Designing a minibinder against an archaeal ferredoxin

The binder covers a patch of an archaeal ferredoxin made of two cysteine-bearing loops and the helical stretches beside them. Much of this surface consists of small or nonpolar side chains, with a few acidic residues nearby.

Target sequence: MADENQITQTVNEQSQQSSKKYKIEHDRPNCIGCAACAAVAPDFWTMHEDGKSDIVGCKTRDDEWEELDIEEKNYQVNKEAADSCPVNVIHITNKETGEKII

The minibinder has 94 residues and meets the patch with its first two helices.

Starting binder: GLSPKERARMLRDYWKAVKKYKKVFRIIFRKAQNARGAKKRLIIEFARTFNRQAYMTLRQQLYIIGPGLYDEMEELDYLYPRNSRMVDALRRNQ

The predicted pose of the binder on its target:
Amino acid sequence: MADENQITQTVNEQSQQSSKKYKIEHDRPNCIGCAACAAVAPDFWTMHEDGKSDIVGCKTRDDEWEELDIEEKNYQVNKEAADSCPVNVIHITNKETGEKII
Amino acid sequence: GLSPKERARMLRDYWKAVKKYKKVFRIIFRKAQNARGAKKRLIIEFARTFNRQAYMTLRQQLYIIGPGLYDEMEELDYLYPRNSRMVDALRRNQ
Repeated sequence: MADENQITQTVNEQSQQSSKKYKIEHDRPNCIGCAACAAVAPDFWTMHEDGKSDIVGCKTRDDEWEELDIEEKNYQVNKEAADSCPVNVIHITNKETGEKII
Repeated sequence: GLSPKERARMLRDYWKAVKKYKKVFRIIFRKAQNARGAKKRLIIEFARTFNRQAYMTLRQQLYIIGPGLYDEMEELDYLYPRNSRMVDALRRNQ
């Protein structure tokens, strides 16, 4: 009885985690407002009126870092955004492996 | 000032940043060319912001490193106006 419920819950959790394989983090306090990320990936990055960028739909932490879990299909465009940052404040982690990609 | 070791490191970092400025501008410009409507207008304005901010950041780095950086300043003073003209031309054609 318990084994069947545990297996079903585990499969559902793995399926949802599999669809959002990557985590974006933005060290917003150190953002210089160059707008490169917003220009490269306008569906995911926007410019705030304080001159810094924000991840669209993010969670903001107490330290003002922003984070967002994304699906694999959205990885490449956000990798381009991270690569474009002149101060390297955009980070991407593979959630399945723990690998810090950038 | 800077020690010779610190100056050399900062100059290496400067040239890496110039290379990145050129690469990133090309990517942004291409995205602006391929976009349409309101999104194109946003990307063009972001390209103008990026170009200006990259120039100001790189210029500040040269100021911190110190005098005698003639090749560095010449490259920067070529890139920024050229990129500005490219973005302005794209803005006029929309």

All structures and binding outcomes here are computational predictions, not measurements. Each design is made from the best one so far, called the template, and compared with it. Mutations are always in the binder.

1. What does Val24→Ser do in helix 1? Predicted binding is essentially unchanged. Serine rests against target Ser84 as valine does, and binder Ile28 picks up a contact with target Val40. The position appears to accept a small polar side chain, but with no clear advantage the starting binder remains the template.

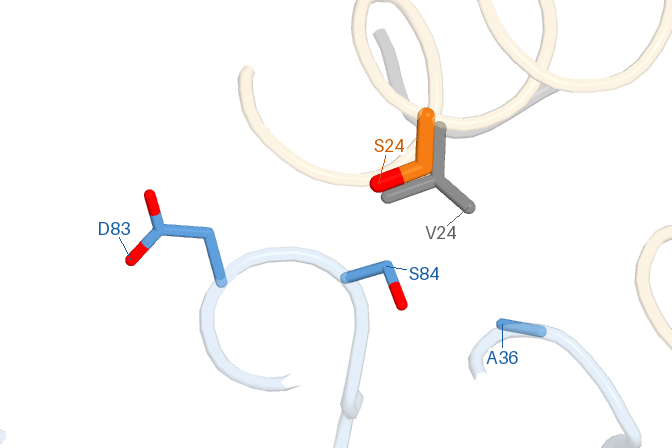
Val24→Ser near target Ala36, Asp83 and Ser84, with the old side chain in gray, the new one in orange and target residues in blue. These views use one predicted model apiece and draw its polar contacts as dashes; only those that persist from model to model count as bonds in the text.

2. How does Lys20→Val, also in helix 1, fare? It brings a large predicted loss. Lysine hydrogen-bonds to target Asn88 and the backbone of target Asp83 and Cys85, while lying against Ser84. Valine has neither the reach nor a side-chain donor for those bonds, which may be why no reliable bound arrangement emerges.

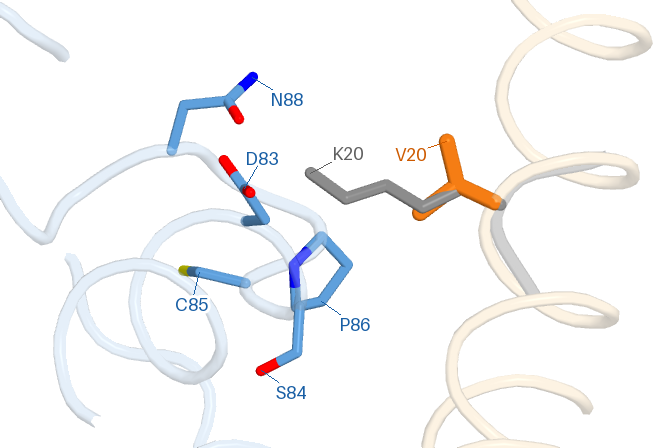
Lys20→Val, overlaid on the template's pose, with target Asp83, Ser84, Cys85 and Asn88.

3. What follows from Lys39→Arg + Phe46→Ser in helix 2? Predicted binding is reduced. In the template, Lys39 touches target Pro42 and forms a salt bridge with Asp43, while binder Phe46 covers target Ala35, Ala38, Ala39 and Met47. The new contacts are uncertain. Arginine keeps the charge whereas serine gives up a broad nonpolar face, so the missing ring is a plausible cause, though neither mutation is tested alone.

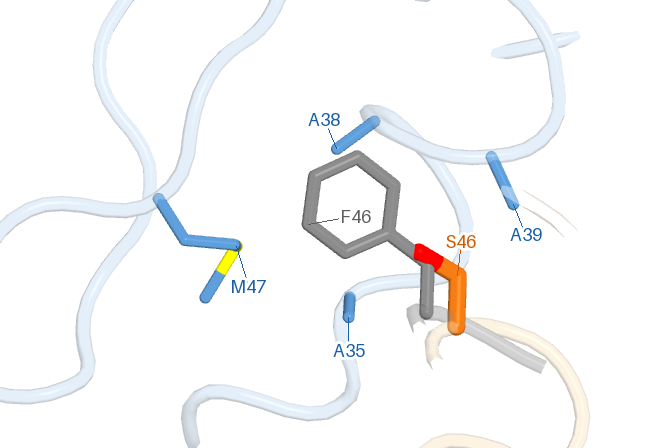
Phe46→Ser beside target Ala35, Ala38, Ala39 and Met47.

4. What about Lys20→Arg, which keeps the positive charge? The calculation strongly disfavors it, and cannot place the binder with confidence. Charge alone is evidently not enough. Lysine's compact amino group probably fits among target Asp83, Cys85 and Asn88 in a way that arginine's wide, flat guanidinium group cannot.

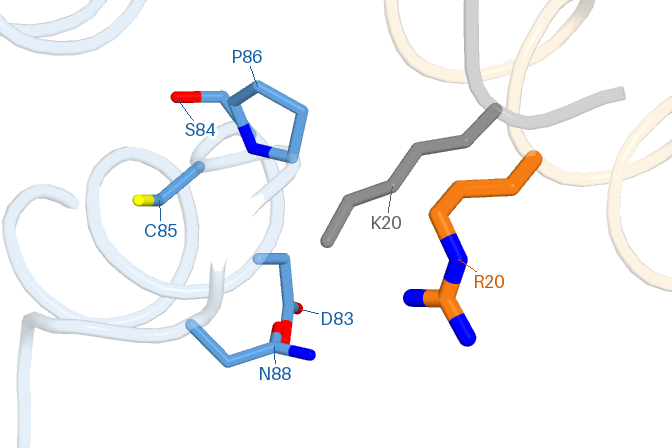
Lys20→Arg among target Asp83, Ser84, Cys85 and Asn88.

5. How does helix 2 respond to Gln53→Leu? Predicted binding is sharply reduced. Glutamine lies against target Cys34, whereas the leucine variant has no dependable placement. That contact alone does not explain so large an effect, although a branched, nonpolar side chain may suit the loop's polar backbone less well than an amide.

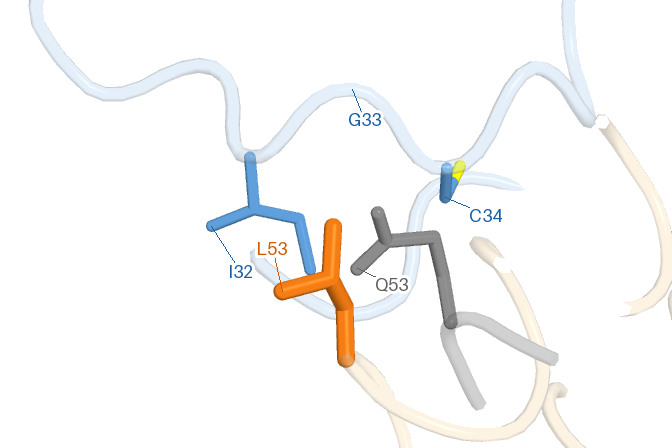
Gln53→Leu next to target Ile32, Gly33 and Cys34.

6. What is the effect of Val24→Ala? It is predicted to be harmful, and the bound geometry becomes uncertain. Both valine and serine reach target Ser84 from this position, so alanine may simply be too short to maintain the contact.

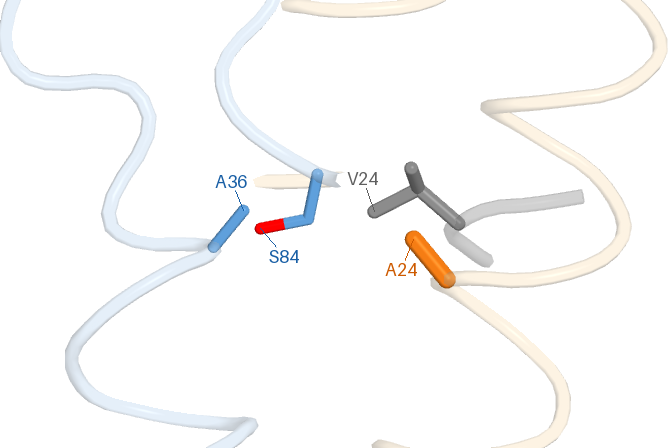
Val24→Ala with target Ala36 and Ser84.

7. Does Lys20→His + Ile28→Phe in helix 1 help or hurt? The pair gives a large predicted loss, with no trustworthy complex to inspect. Histidine probably falls short of lysine's hydrogen-bond partners, and phenylalanine may crowd the spot where isoleucine meets target Ala36 and Ala39. Their effects cannot be separated.

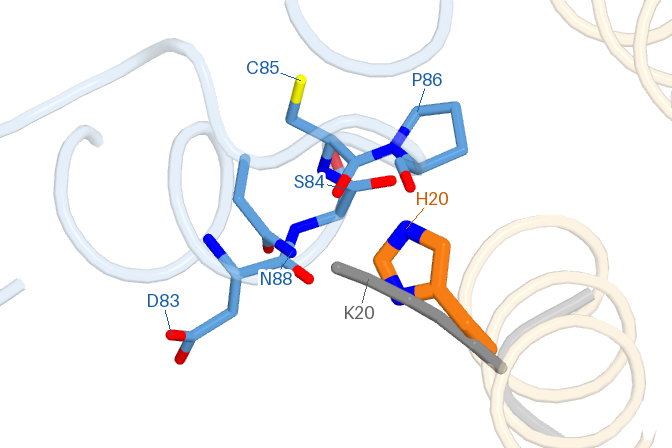
Lys20→His, set on the template's pose, near target Asp83, Cys85 and Asn88.

8. Where does Lys31→His + Gln53→Phe leave the binder? Its predicted binding is reduced. Lys31, in helix 1, normally touches target Val40 and pairs with target Glu80, a salt bridge that a shorter, mostly neutral histidine is unlikely to keep. Phenylalanine also removes the amide beside target Cys34. The new interface is unresolved, and either mutation could contribute.

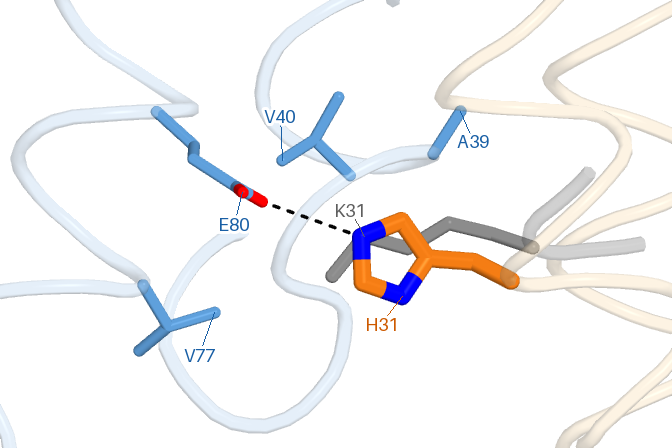
Lys31→His near target Ala39, Val40, Val77 and Glu80.

9. What happens with Val24→Ser + Lys39→Tyr? It is predicted to be very harmful, and the binder's position is left in doubt. The serine alone is predicted to be harmless in design 1, which points to the tyrosine or to the combination. Tyrosine cannot replace lysine's salt bridge to target Asp43.

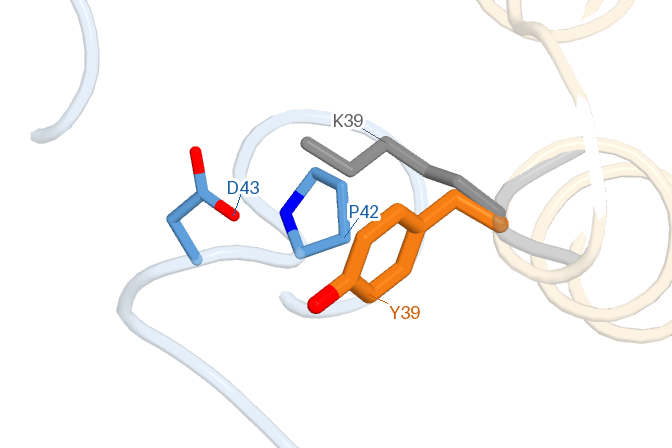
Lys39→Tyr, overlaid on the template's pose, with target Pro42 and Asp43.

10. How does Lys39→Arg + Ile43→Lys compare with the template? Predicted binding is greatly reduced. Ile43, in helix 2, sits against target Ala39 and Pro42, and lysine would bring a charge to these nonpolar partners. That is a reasonable explanation, but the variant's contacts cannot be assigned and the arginine may share the cost.

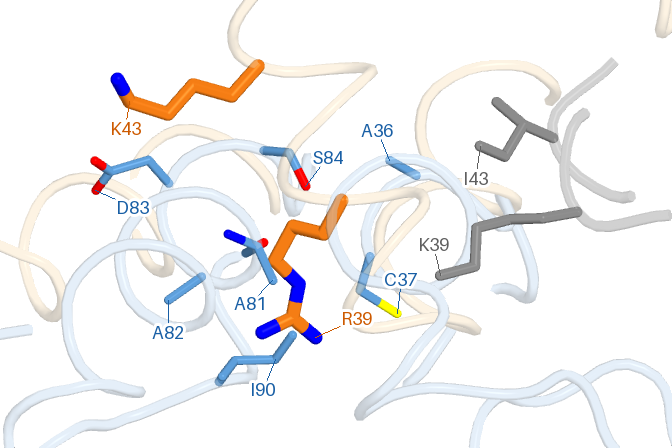
Lys39→Arg + Ile43→Lys on the template's pose, with target residues including Ala36, Cys37, Asp83 and Ser84.

11. What comes of Lys20→Tyr + Phe46→Asp? The result is a large predicted loss, without a well-defined complex. Tyrosine is unlikely to reproduce lysine's bonds around target Cys85, and aspartate puts a charge where a ring covered the target's alanines and Met47. Either could be enough.

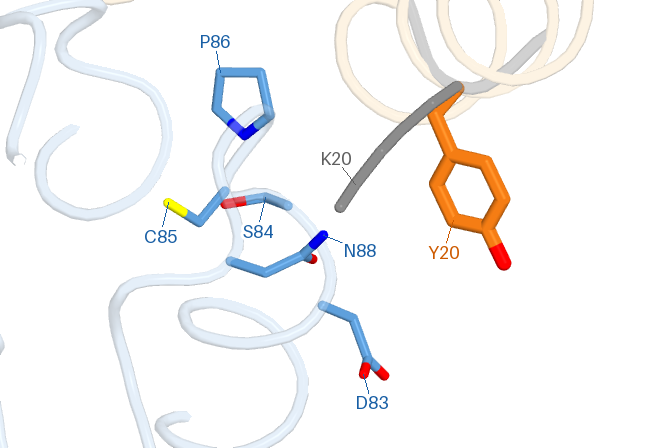
Lys20→Tyr, placed on the template's pose, beside target Asp83, Cys85 and Asn88.

12. What does Ile43→Leu + Phe46→Tyr do? Predicted binding is greatly improved. Leucine keeps the contact with target Ala39 but leaves Pro42, and tyrosine covers the same target residues as phenylalanine: Ala35, Ala38, Ala39 and Met47. Elsewhere, binder Gln53 gains a hydrogen bond to the backbone of target Ile32, and binder Lys20 stops touching target Ser84. Helix 2 may be seated better, though the local contacts do not show why, or which mutation matters more. This design becomes the template.

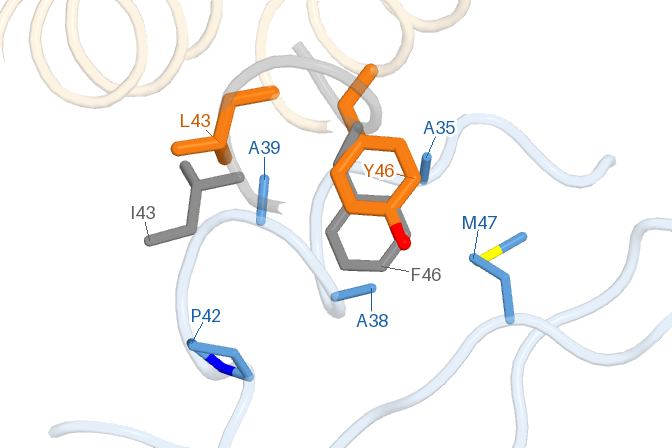
Ile43→Leu + Phe46→Tyr with target Ala35, Ala38, Ala39, Pro42 and Met47.

13. How does Ala54→Thr, farther along helix 2, fare? It is predicted to be helpful. Alanine makes no consistent contact, while the larger threonine just grazes target Cys34 and Pro86, perhaps filling a little space between the two loops. Binder Lys31 loses a contact with target Ala39, but the balance is favorable and Thr54 joins the template.

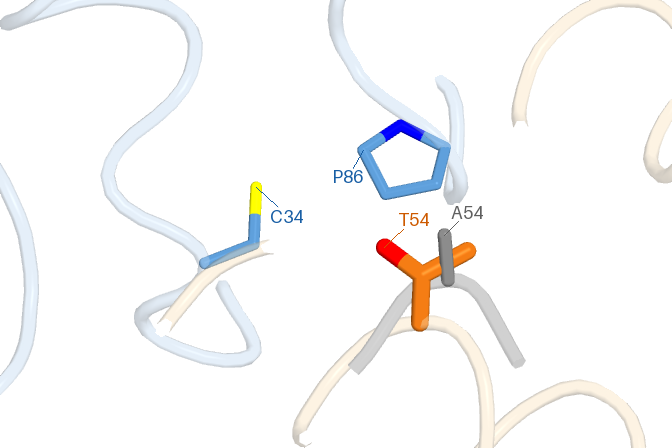
Ala54→Thr near target Cys34 and Pro86.

14. What is the result of Tyr46→Arg + Phe50→Tyr? The calculation strongly disfavors the pair and yields no convincing bound structure. Phe50, in helix 2, nestles against target Cys34, Ala36 and Pro86, and its backbone hydrogen-bonds to that of Cys34. An added hydroxyl may not fit there, while arginine brings a charge to the nonpolar patch under binder position 46. Neither effect is isolated.

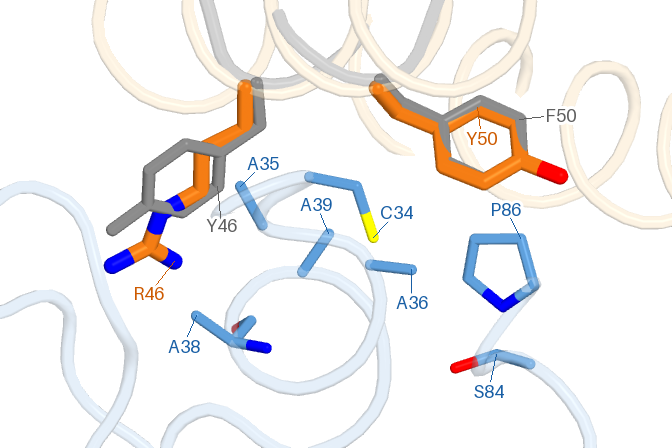
Tyr46→Arg + Phe50→Tyr on the template's pose, with target Cys34, Ala35, Ala36, Ala38, Ala39 and Pro86.

15. And Tyr46→Glu + Thr57→Ala? Predicted binding is much reduced, and the new contacts are unclear. Glutamate seems a poor match for the target alanines and methionine that tyrosine covers. Thr57, in helix 2, only brushes target Ile32 and Val87, so alanine appears to have less to lose, although its share is unknown.

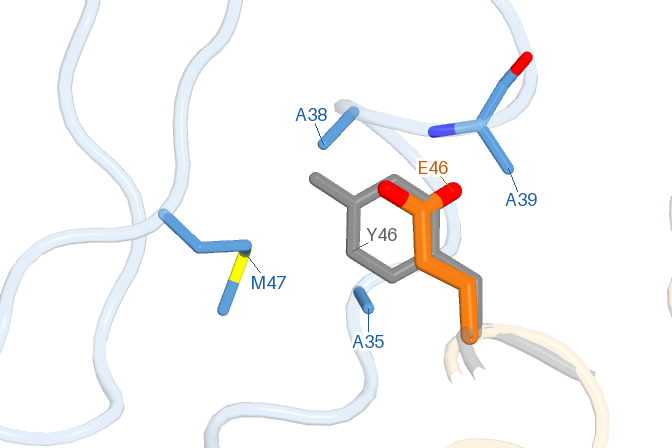
Tyr46→Glu, overlaid on the template's pose, with target Ala35, Ala38, Ala39 and Met47.

16. What difference does Phe50→Leu make? It causes a large predicted loss. Leucine retains both the backbone hydrogen bond and the packing with target Cys34, but no longer reaches Ala36 or Pro86. Binder Lys20, Thr54 and Thr57 settle against target Cys85, Pro86 and Ile32, respectively, without compensating. The site seems to need the breadth of the phenyl ring as well as its nonpolar character.

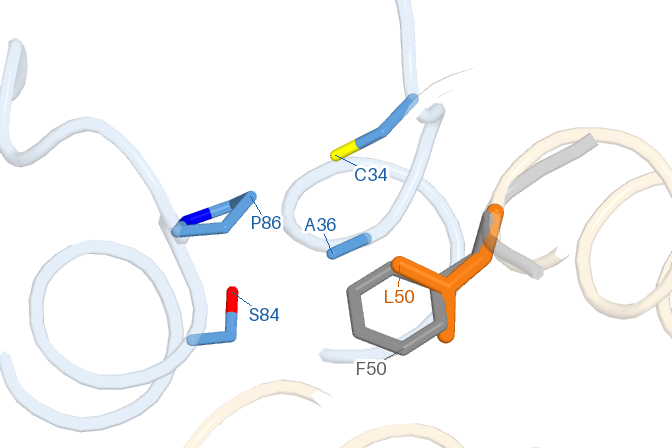
Phe50→Leu beside target Cys34, Ala36, Ser84 and Pro86.

17. How does Lys20→Arg + Thr57→Ser turn out? It is predicted to be very harmful. Arginine still bonds to target Asn88 and the Cys85 backbone, but misses the backbone of Asp83. Serine skims target Ile32 and Val87 much as threonine does. Together with design 4, this suggests that the incomplete hydrogen bonding at binder position 20 is the main cost.

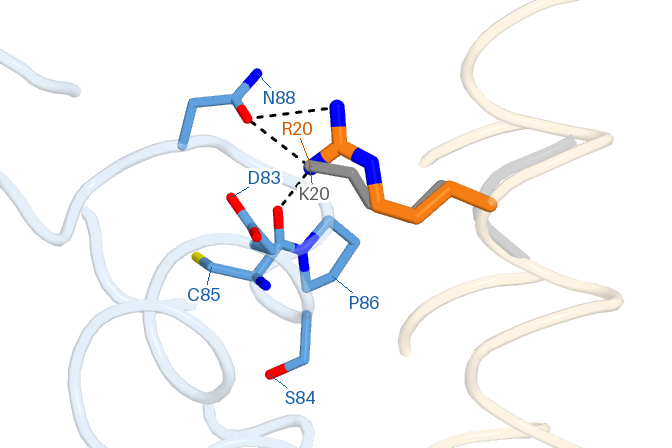
Lys20→Arg with target Asp83, Ser84, Cys85, Pro86 and Asn88.

18. What follows from Lys23→Arg + Thr57→Trp? The pair gives a predicted gain. Lys23, in helix 1, has no lasting contact, whereas arginine donates a hydrogen bond to the backbone of target Asp83. Tryptophan's large ring turns a glancing touch on target Ile32 and Val87 into real packing. Binder Gln53 also comes against target Gly33, and binder Thr54 against target Pro86. Either mutation could supply the benefit, and both enter the template.

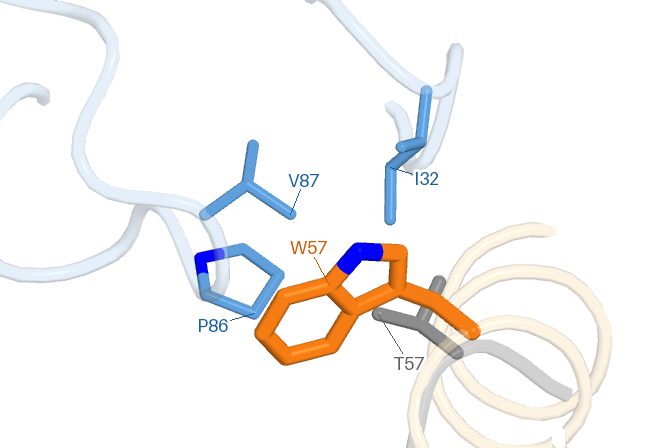
Thr57→Trp near target Ile32, Pro86 and Val87.

19. What happens with Val24→Tyr + Tyr46→Val? Predicted binding is sharply reduced. The new tyrosine touches target Asp83 as well as Ser84, but valine at binder position 46 reaches only target Ala35, giving up Ala38, Ala39 and Met47. Binder Arg23 also loses its bond to target Asp83, and binder Leu43 parts from target Ala39. Lost coverage under helix 2 and crowding along helix 1 may both contribute.

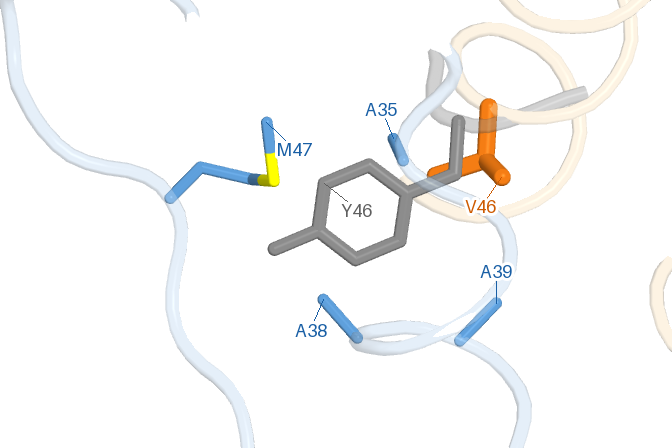
Tyr46→Val beside target Ala35, Ala38, Ala39 and Met47.

The best overall is design 18, which carries Lys23→Arg + Ile43→Leu + Phe46→Tyr + Ala54→Thr + Thr57→Trp. Its predicted binding is greatly improved over the start, and its interface is modelled with confidence.

Final binder: GLSPKERARMLRDYWKAVKKYKRVFRIIFRKAQNARGAKKRLLIEYARTFNRQTYMWLRQQLYIIGPGLYDEMEELDYLYPRNSRMVDALRRNQ

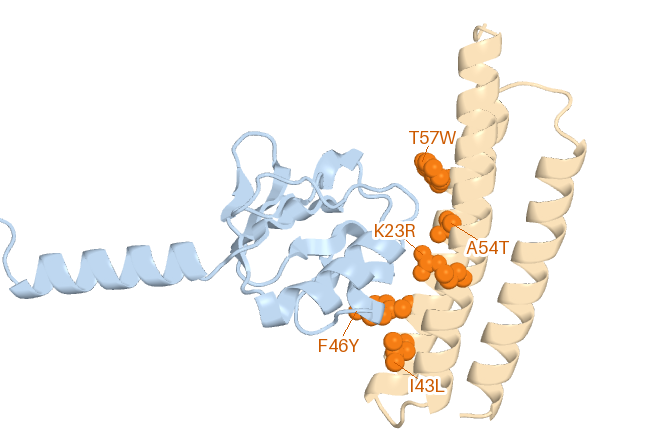
The whole final complex, with the target in pale blue, the binder in pale orange and side chains that differ from the start as orange spheres.

On helix 1, the predictions favor precisely placed hydrogen-bond donors. Binder Lys20 engages target Asn88 and the backbone of Asp83 and Cys85, and every design that replaces it is strongly disfavored, even with arginine. Binder Arg23 adds a bond to the same stretch of backbone. Valine or serine suits binder position 24, opposite target Ser84, while binder Ile28 covers target Ala36 and Ala39.

On helix 2, they favor broad rings over the target's nonpolar surface: binder Tyr46 on the alanines and Met47, binder Phe50 across Cys34, Ala36 and Pro86, and binder Trp57 on Ile32 and Val87. The binder's Leu43, Thr49 and Thr54 fill in around them, and its Gln53 offers an amide to the backbone of target Ile32. Leu43 with Tyr46, and Arg23 with Trp57, are supported only as pairs.

The calculation disfavors binders with small or charged residues at position 46, leucine at 50, nonpolar residues at 53 or alanine at 24. Designs that put lysine at 43 or replace Lys31 or Lys39 also lose, although those two lysines are not among the final contacts. Much of this evidence comes from paired mutations, but the predicted preference is consistent: aromatic cover for the nonpolar patch and well-fitted donors for the exposed backbone.